Biochemist: Which surface does this minibinder cover on the ribonuclease P protein component of Candidatus Hepatoplasma crinochetorum?

Target: MKKIYSLKNKQLFQKVLSEGKKWYSEYFSIFYLPNDETKIGISIPKKHGDAVFRNKQKRQIKNIIGNFQNLNLIKKNFIIIVKKPFYDLSFEKKEQIIINLLNKFI

Starting binder: SDIEEELEAFIAILLKLMQRGEFKDENVEELVELTDDEEVAEIIKGLAEMYKEIEEEEEEEEEEED

Folding the sequences together gives this model.
Amino acid sequence: MKKIYSLKNKQLFQKVLSEGKKWYSEYFSIFYLPNDETKIGISIPKKHGDAVFRNKQKRQIKNIIGNFQNLNLIKKNFIIIVKKPFYDLSFEKKEQIIINLLNKFI
Amino acid sequence: SDIEEELEAFIAILLKLMQRGEFKDENVEELVELTDDEEVAEIIKGLAEMYKEIEEEEEEEEEEED
Repeated sequence: MKKIYSLKNKQLFQKVLSEGKKWYSEYFSIFYLPNDETKIGISIPKKHGDAVFRNKQKRQIKNIIGNFQNLNLIKKNFIIIVKKPFYDLSFEKKEQIIINLLNKFI
Repeated sequence: SDIEEELEAFIAILLKLMQRGEFKDENVEELVELTDDEEVAEIIKGLAEMYKEIEEEEEEEEEEED
């Protein structure tokens, strides 16, 4: 995932939480707000595993998102908190779930 | 649902900690201890951890610009 798509601004983060909408699934808790650009922040709670495990999971998600065509068309800021059932999925299933998620928000 | 209402209240408190300069590990842990719902606790901790990462990264970028 290109750095330009990473949510790395405190003010944008607070705005998503204060003004945004919420969407929950078996795999994610998502907070999102319309914006001129697409920004995505991914949180893997420390309780879910050690740094090696969490970094691997975050890299898998970022790789899938980075390969998504039309990412720039979503035009929303996202805070995505990953739930435990996601980690047990195959990479192919993770890919399918994330692609479906991103298409849902276009 | 009751979980969504509780979560919204906890997020509002977390936002106040951020806005008042009171965003510290001990204050976040005190907040998390107020709920018996493990899902609410996980979400609040996940949000706090992500915000802390953003703060750390912003500090590093400022140092590099100097």

Structural biologist: Its first and third helices cover a hydrophobic patch of sheet and adjoining helix, rimmed with lysines. All structures and binding changes here are computed predictions, not laboratory measurements.

Biochemist: The first step mutates the binder with p.Lys16Arg + p.Met50Asn + p.Glu58Met. On the target, Met50 touches Phe13, Gly41, Ser43 and Ile79, Glu58 pairs with Lys10, and Lys16 has no steady partner.

Structural biologist: Predicted binding is reduced. Asn50 reaches only target Phe13 and Ser43, and Met58 loses the salt bridge and a hydrogen bond. Thinner packing may contribute.

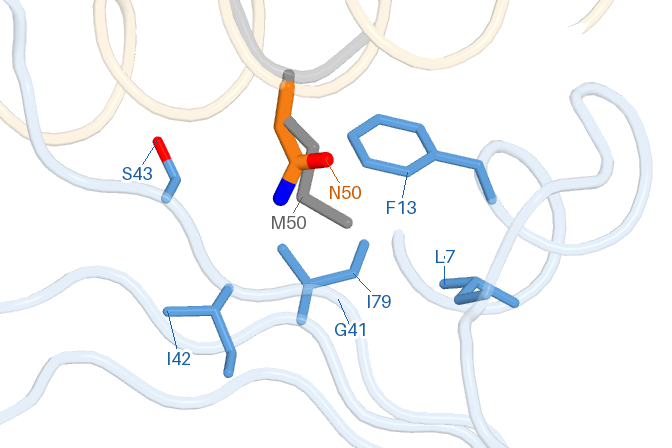
Binder p.Met50Asn near target Phe13 and Ser43, with the old side chain gray, the new orange and target residues blue. These views use one predicted model apiece and draw its polar contacts as dashes; some don't hold up in repeat predictions, and the text doesn't count them.

Biochemist: And p.Leu47Glu + p.Met50Gln + p.Glu57Asp? Beside Met50, Leu47 sits against target Phe13, Leu17, Phe31 and Ile81; Glu57 meets target Lys8.

Structural biologist: It scores far below the start and cannot be placed reliably. Burying a charge at 47 is a plausible cause.

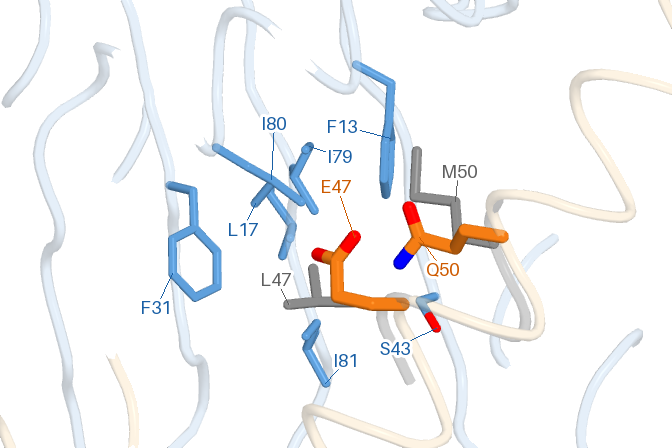
p.Leu47Glu + p.Met50Gln, overlaid on the earlier pose, near target Phe13 and Phe31.

Biochemist: What about p.Glu4Met + p.Leu15Gln? Glu4 touches target Tyr24, and Leu15 target Gln14, Leu17 and Ser18.

Structural biologist: Predicted affinity is lower. Both keep their neighbors, with Gln15 hydrogen-bonding to the target's Gln14 backbone, perhaps poor compensation for burying an amide.

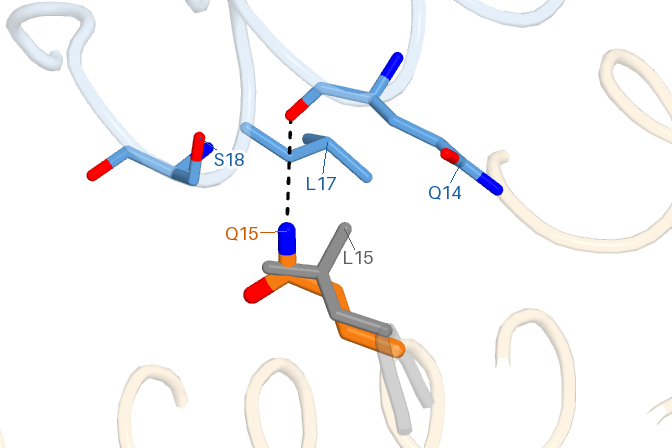
p.Leu15Gln beside target Gln14, Leu17 and Ser18.

Biochemist: Next is p.Glu8Leu + p.Gln19Pro + p.Leu47Tyr. Glu8 pairs with target Lys22, Gln19 grazes target Gln14, and Leu47 occupies the hydrophobic patch.

Structural biologist: Predicted binding is sharply reduced, with no dependable placement. Tyrosine may crowd the patch, or proline may disrupt helix 1.

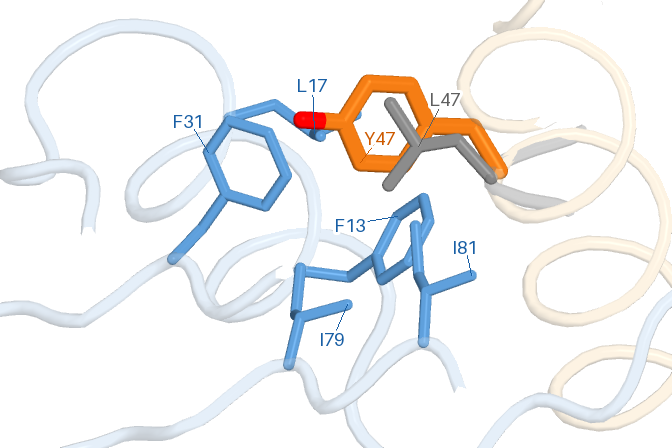
p.Leu47Tyr among target Phe13, Leu17 and Phe31.

Biochemist: And p.Leu7Ile + p.Met50Tyr? Binder Leu7 touches target Tyr24; Met50 lies between target Phe13 and the sheet.

Structural biologist: Predicted binding is improved, making this the running best. Ile7 retains its contact. Tyr50 lies against target Phe13, Gly41, Ile42 and Ser43 and hydrogen-bonds to the target's Leu7 backbone. A space-filling ring with an anchored hydroxyl could explain it, though neither mutation is isolated.

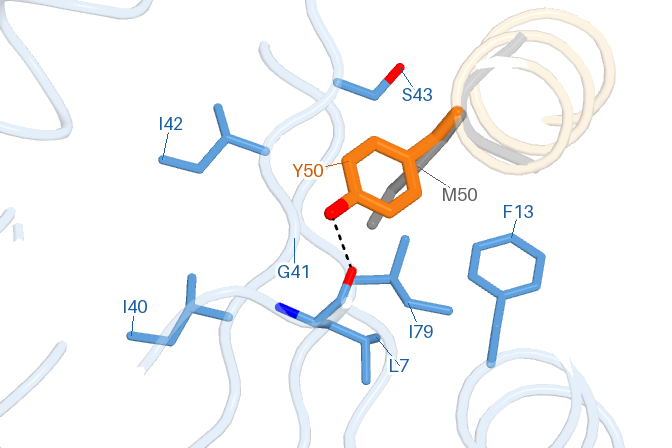
p.Met50Tyr with target Leu7, Phe13 and Ile42.

Biochemist: On that design, p.Glu4Ile + p.Ile7Tyr + p.Gly46Thr? Glu4 and Ile7 touch target Tyr24; Gly46's backbone hydrogen-bonds to target Ser43.

Structural biologist: Predicted affinity is much lower. Tyr7 keeps contact, but Ile4 does not. Thr46 presses on target Ser43, Pro45 and Ile81 without the hydrogen bond, suggesting that a side chain here obstructs close approach.

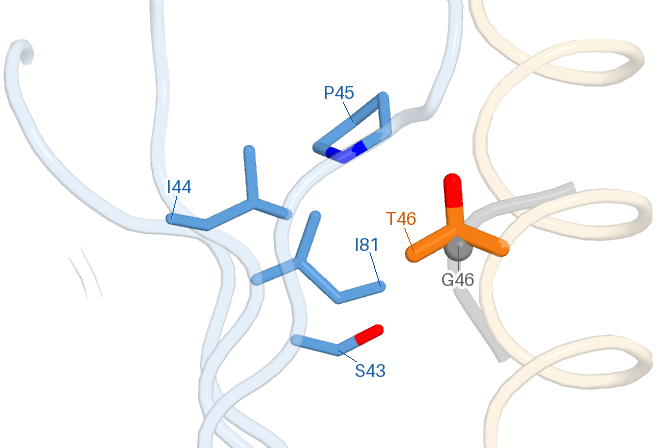
p.Gly46Thr beside target Ser43, Pro45 and Ile81.

Biochemist: How about p.Glu42Ser + p.Glu49Trp? These glutamates hydrogen-bond to target His48 and the Lys46 backbone, respectively.

Structural biologist: That scores far below the running best. Ser42 only skims the target, and Trp49 merely rests against Lys46. Losing both hydrogen bonds probably loosens this edge.

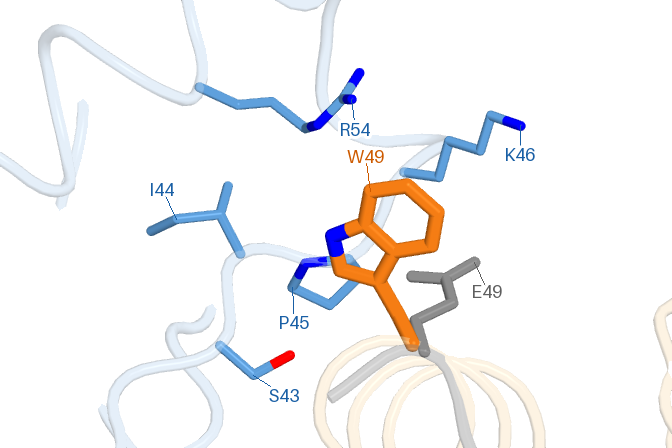
p.Glu49Trp near target Pro45 and Lys46.

Biochemist: Then p.Ile43Ala + p.Tyr50Asn? Ile43 covers target Ser29, Phe31 and Ile81, while Tyr50 reaches target Leu7.

Structural biologist: Predicted binding is greatly reduced. Ala43 just brushes Ile81, and Asn50 keeps only target Phe13 and Ser43. Both probably leave gaps over the sheet.

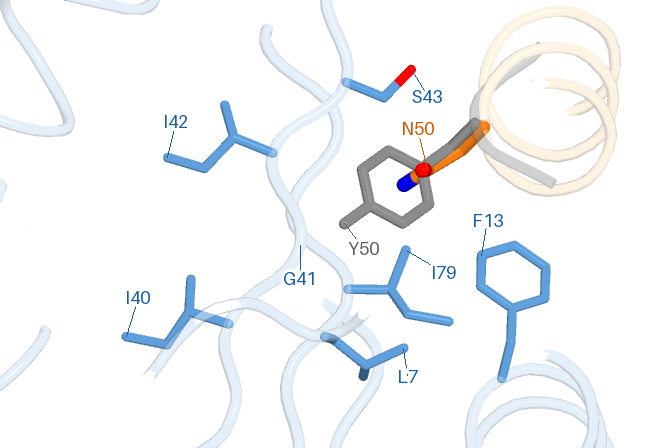
p.Tyr50Asn with target Leu7, Phe13 and Ser43.

Biochemist: What of p.Ile54Val + p.Glu57Pro? Ile54 contacts target Lys8, Asn9, Lys10 and Phe13; Glu57 pairs with Lys8.

Structural biologist: It scores below the running best. Val54 misses Phe13, Pro57 makes no lasting contact, and salt bridges to both lysines disappear. Proline may also fray the helix.

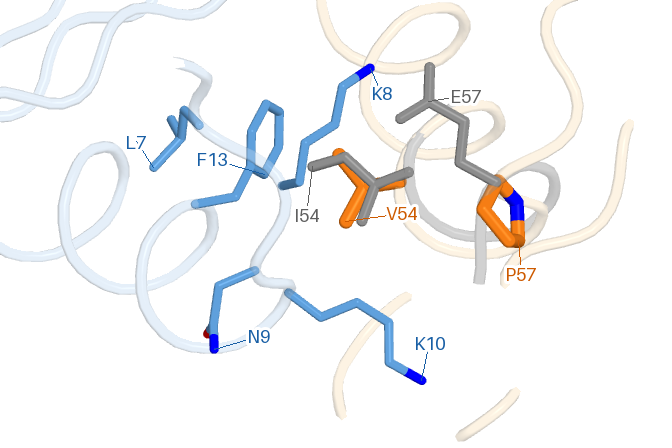
p.Ile54Val + p.Glu57Pro near target Lys8, Lys10 and Phe13.

Biochemist: Now p.Met18Leu + p.Tyr51Val + p.Glu55Trp. Met18 touches target Phe13 and Gln14. Tyr51 touches target Lys10 and Phe13 and hydrogen-bonds to Gln14; Glu55 grazes Lys10.

Structural biologist: Predicted affinity is far lower. Leu18 retains only Gln14 and Val51 only Phe13, while Trp55 leans on Lys10. The target helix is probably less well covered.

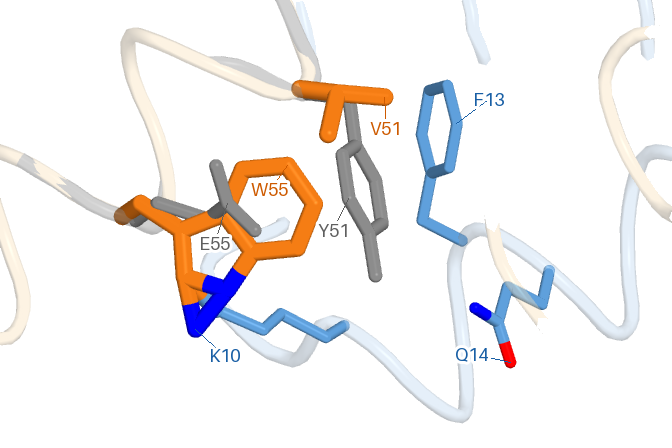
p.Tyr51Val + p.Glu55Trp beside target Lys10, Phe13 and Gln14.

Biochemist: And p.Leu15Tyr + p.Glu57Arg? Leu15 lies along that helix, and Glu57 pairs with target Lys8.

Structural biologist: Predicted binding is essentially unchanged, so neither is kept. Tyr15 touches target Gln14 and Ser18, and Arg57 puts like charge near Lys8. New contacts, including binder Gln19's hydrogen bond to Gln14, may compensate.

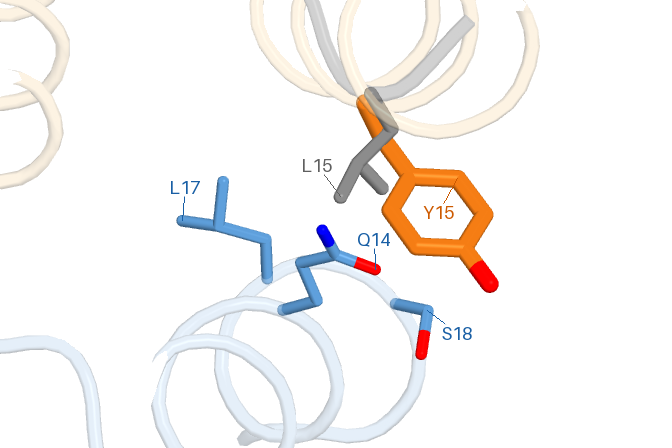
p.Leu15Tyr against target Gln14, Leu17 and Ser18.

Biochemist: Next, p.Glu39Ser + p.Glu42Asp + p.Leu47His. The old residues meet target Lys83, His48 and the hydrophobic patch, respectively.

Structural biologist: Predicted affinity is lower. Ser39 loses a salt bridge, while Asp42 and His47 keep their partners. Histidine may be too polar for that patch.

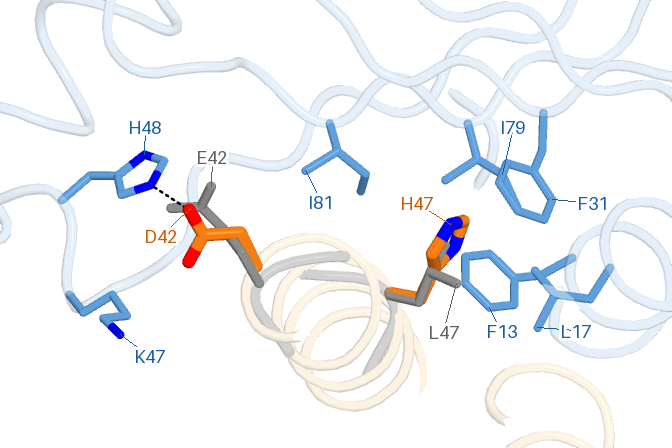
p.Glu42Asp + p.Leu47His with target Phe13, Phe31 and His48.

Biochemist: What about p.Glu4Ile + p.Glu42Tyr + p.Glu57Gln? Their target partners include Tyr24, His48 and Lys8, in that order.

Structural biologist: It scores about level, and the running best stays. Tyr42 hydrogen-bonds to target Ser29 and the Ile81 backbone, possibly offsetting the contact lost at Ile4 and the salt bridge lost at Gln57.

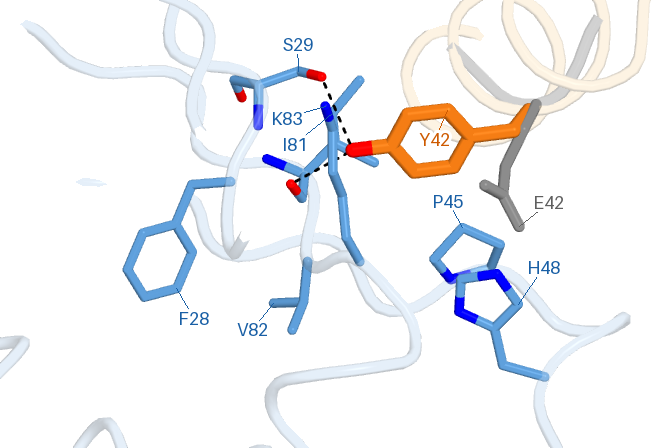
p.Glu42Tyr among target Ser29, His48 and Ile81.

Biochemist: Then p.Ile3Phe + p.Ile7Leu + p.Glu61Lys? Of these, only Ile7 steadily touches the target, at Tyr24.

Structural biologist: Predicted affinity is higher, and this becomes the running best. Phe3 and the restored Leu7 both meet Tyr24, while Lys61 stays free. Aromatic packing is a plausible reason, although the mutations come together.

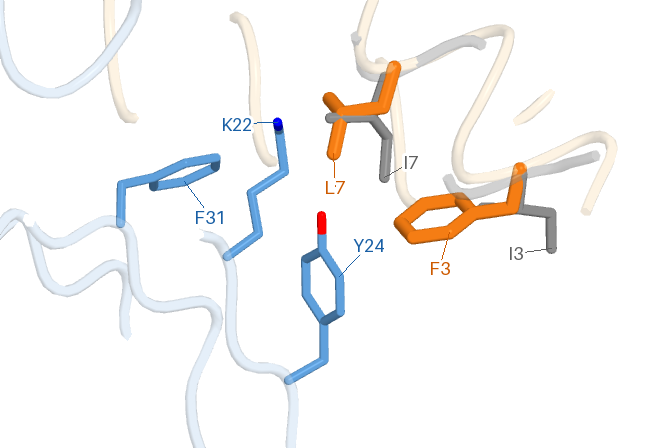
p.Ile3Phe + p.Ile7Leu near target Lys22, Tyr24 and Phe31.

Biochemist: From there, p.Lys45Leu + p.Glu49Asp? Lys45 has no steady partner; Glu49 hydrogen-bonds to the target's Lys46 backbone.

Structural biologist: Predicted binding is about the same, so the pair is dropped. Leu45 grazes target Lys47, and Asp49 preserves the bond, so a shorter acid seems sufficient.

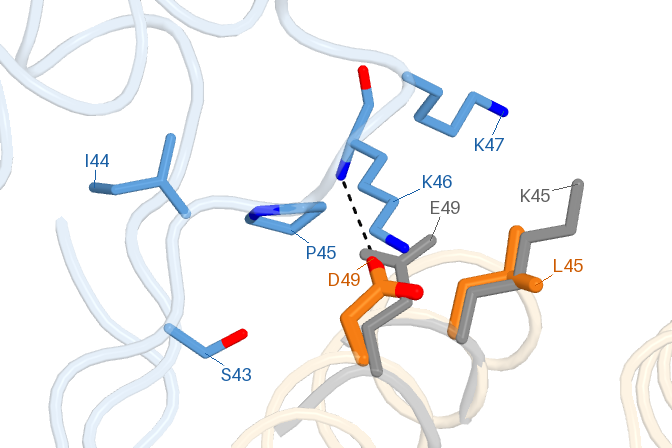
p.Lys45Leu + p.Glu49Asp beside target Lys46 and Lys47.

Biochemist: And p.Ile11Val + p.Lys45Leu + p.Glu49Asp? The additional site, Ile11, touches target Leu17 and Phe31.

Structural biologist: This too scores level with the running best, which stands. Val11 reaches both partners and the other two behave as before, so the missing methyl appears dispensable.

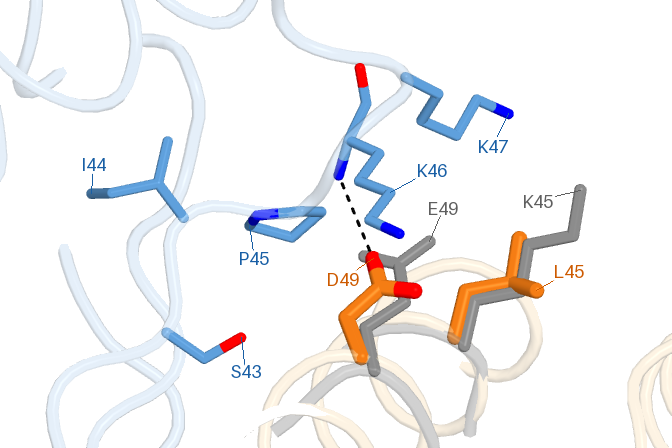
p.Lys45Leu + p.Glu49Asp near target Pro45, Lys46 and Lys47.

Biochemist: What of p.Gly21Asp + p.Glu58Met? Gly21 is in a loop without steady target contact; Glu58 pairs with target Lys10.

Structural biologist: Predicted affinity is roughly unchanged, and neither carries forward. Asp21 stays free, and Met58 still lies against Lys10, suggesting that salt bridge is optional.

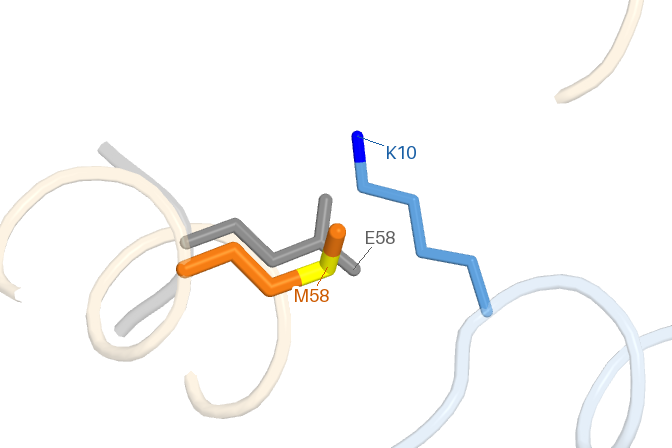
p.Glu58Met beside target Lys10.

Biochemist: And p.Leu15Phe + p.Met18Phe + p.Tyr51Glu? All three old residues meet the target helix around Gln14.

Structural biologist: Predicted binding is strongly reduced. Phe15 loses target Leu17 as Phe18 gains it. Glu51 lacks the hydrogen bond to Gln14 and puts charge beside target Phe13. That, or crowding by the new rings, may be responsible.

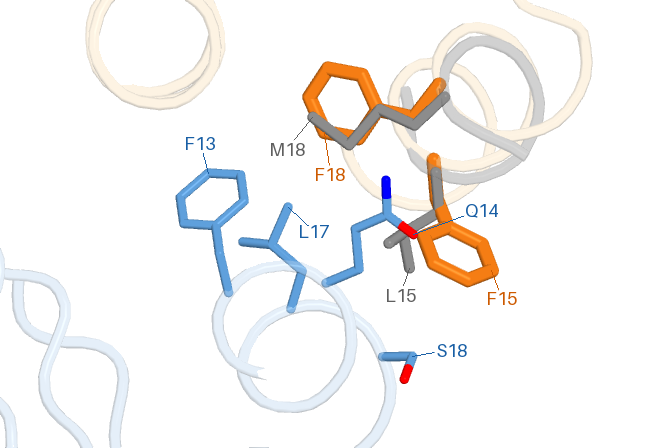
p.Leu15Phe + p.Met18Phe with target Phe13, Gln14 and Leu17.

Biochemist: Which design is best overall?

Structural biologist: The one carrying p.Ile3Phe + p.Met50Tyr + p.Glu61Lys, whose predicted affinity is far higher than the start's: SDFEEELEAFIAILLKLMQRGEFKDENVEELVELTDDEEVAEIIKGLAEYYKEIEEEEEEKEEEED

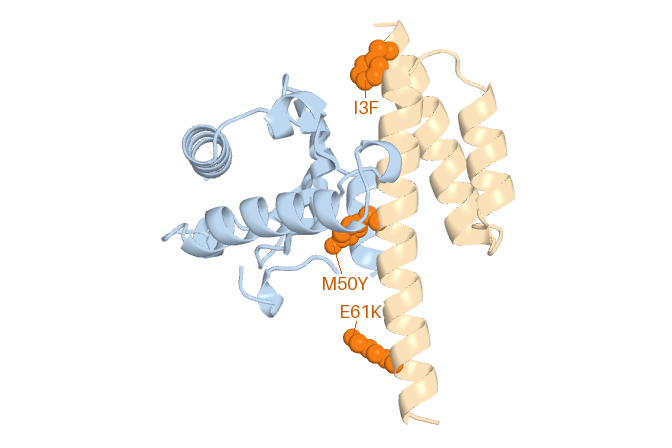
The final complex, target pale blue and binder pale orange, with side chains that differ from the start as orange spheres.

Biochemist: So what does this target want from a binder?

Structural biologist: With the caution that mutations come in groups, the predictions favor a snug hydrophobic center: binder Ile43 and Leu47 over the sheet, Ile54 against target Phe13, and glycine at 46 for close approach. They favor tyrosines at binder 50 and 51, combining packing with hydrogen bonds, and Phe3 with Leu7 against target Tyr24. Binder positions 42 and 49 appear to want hydrogen-bonding side chains, while the salt bridges from 57 and 58 seem negotiable. They disfavor polar or bulky replacements at 47, small side chains at 43, 50 and 51, and proline within the helices.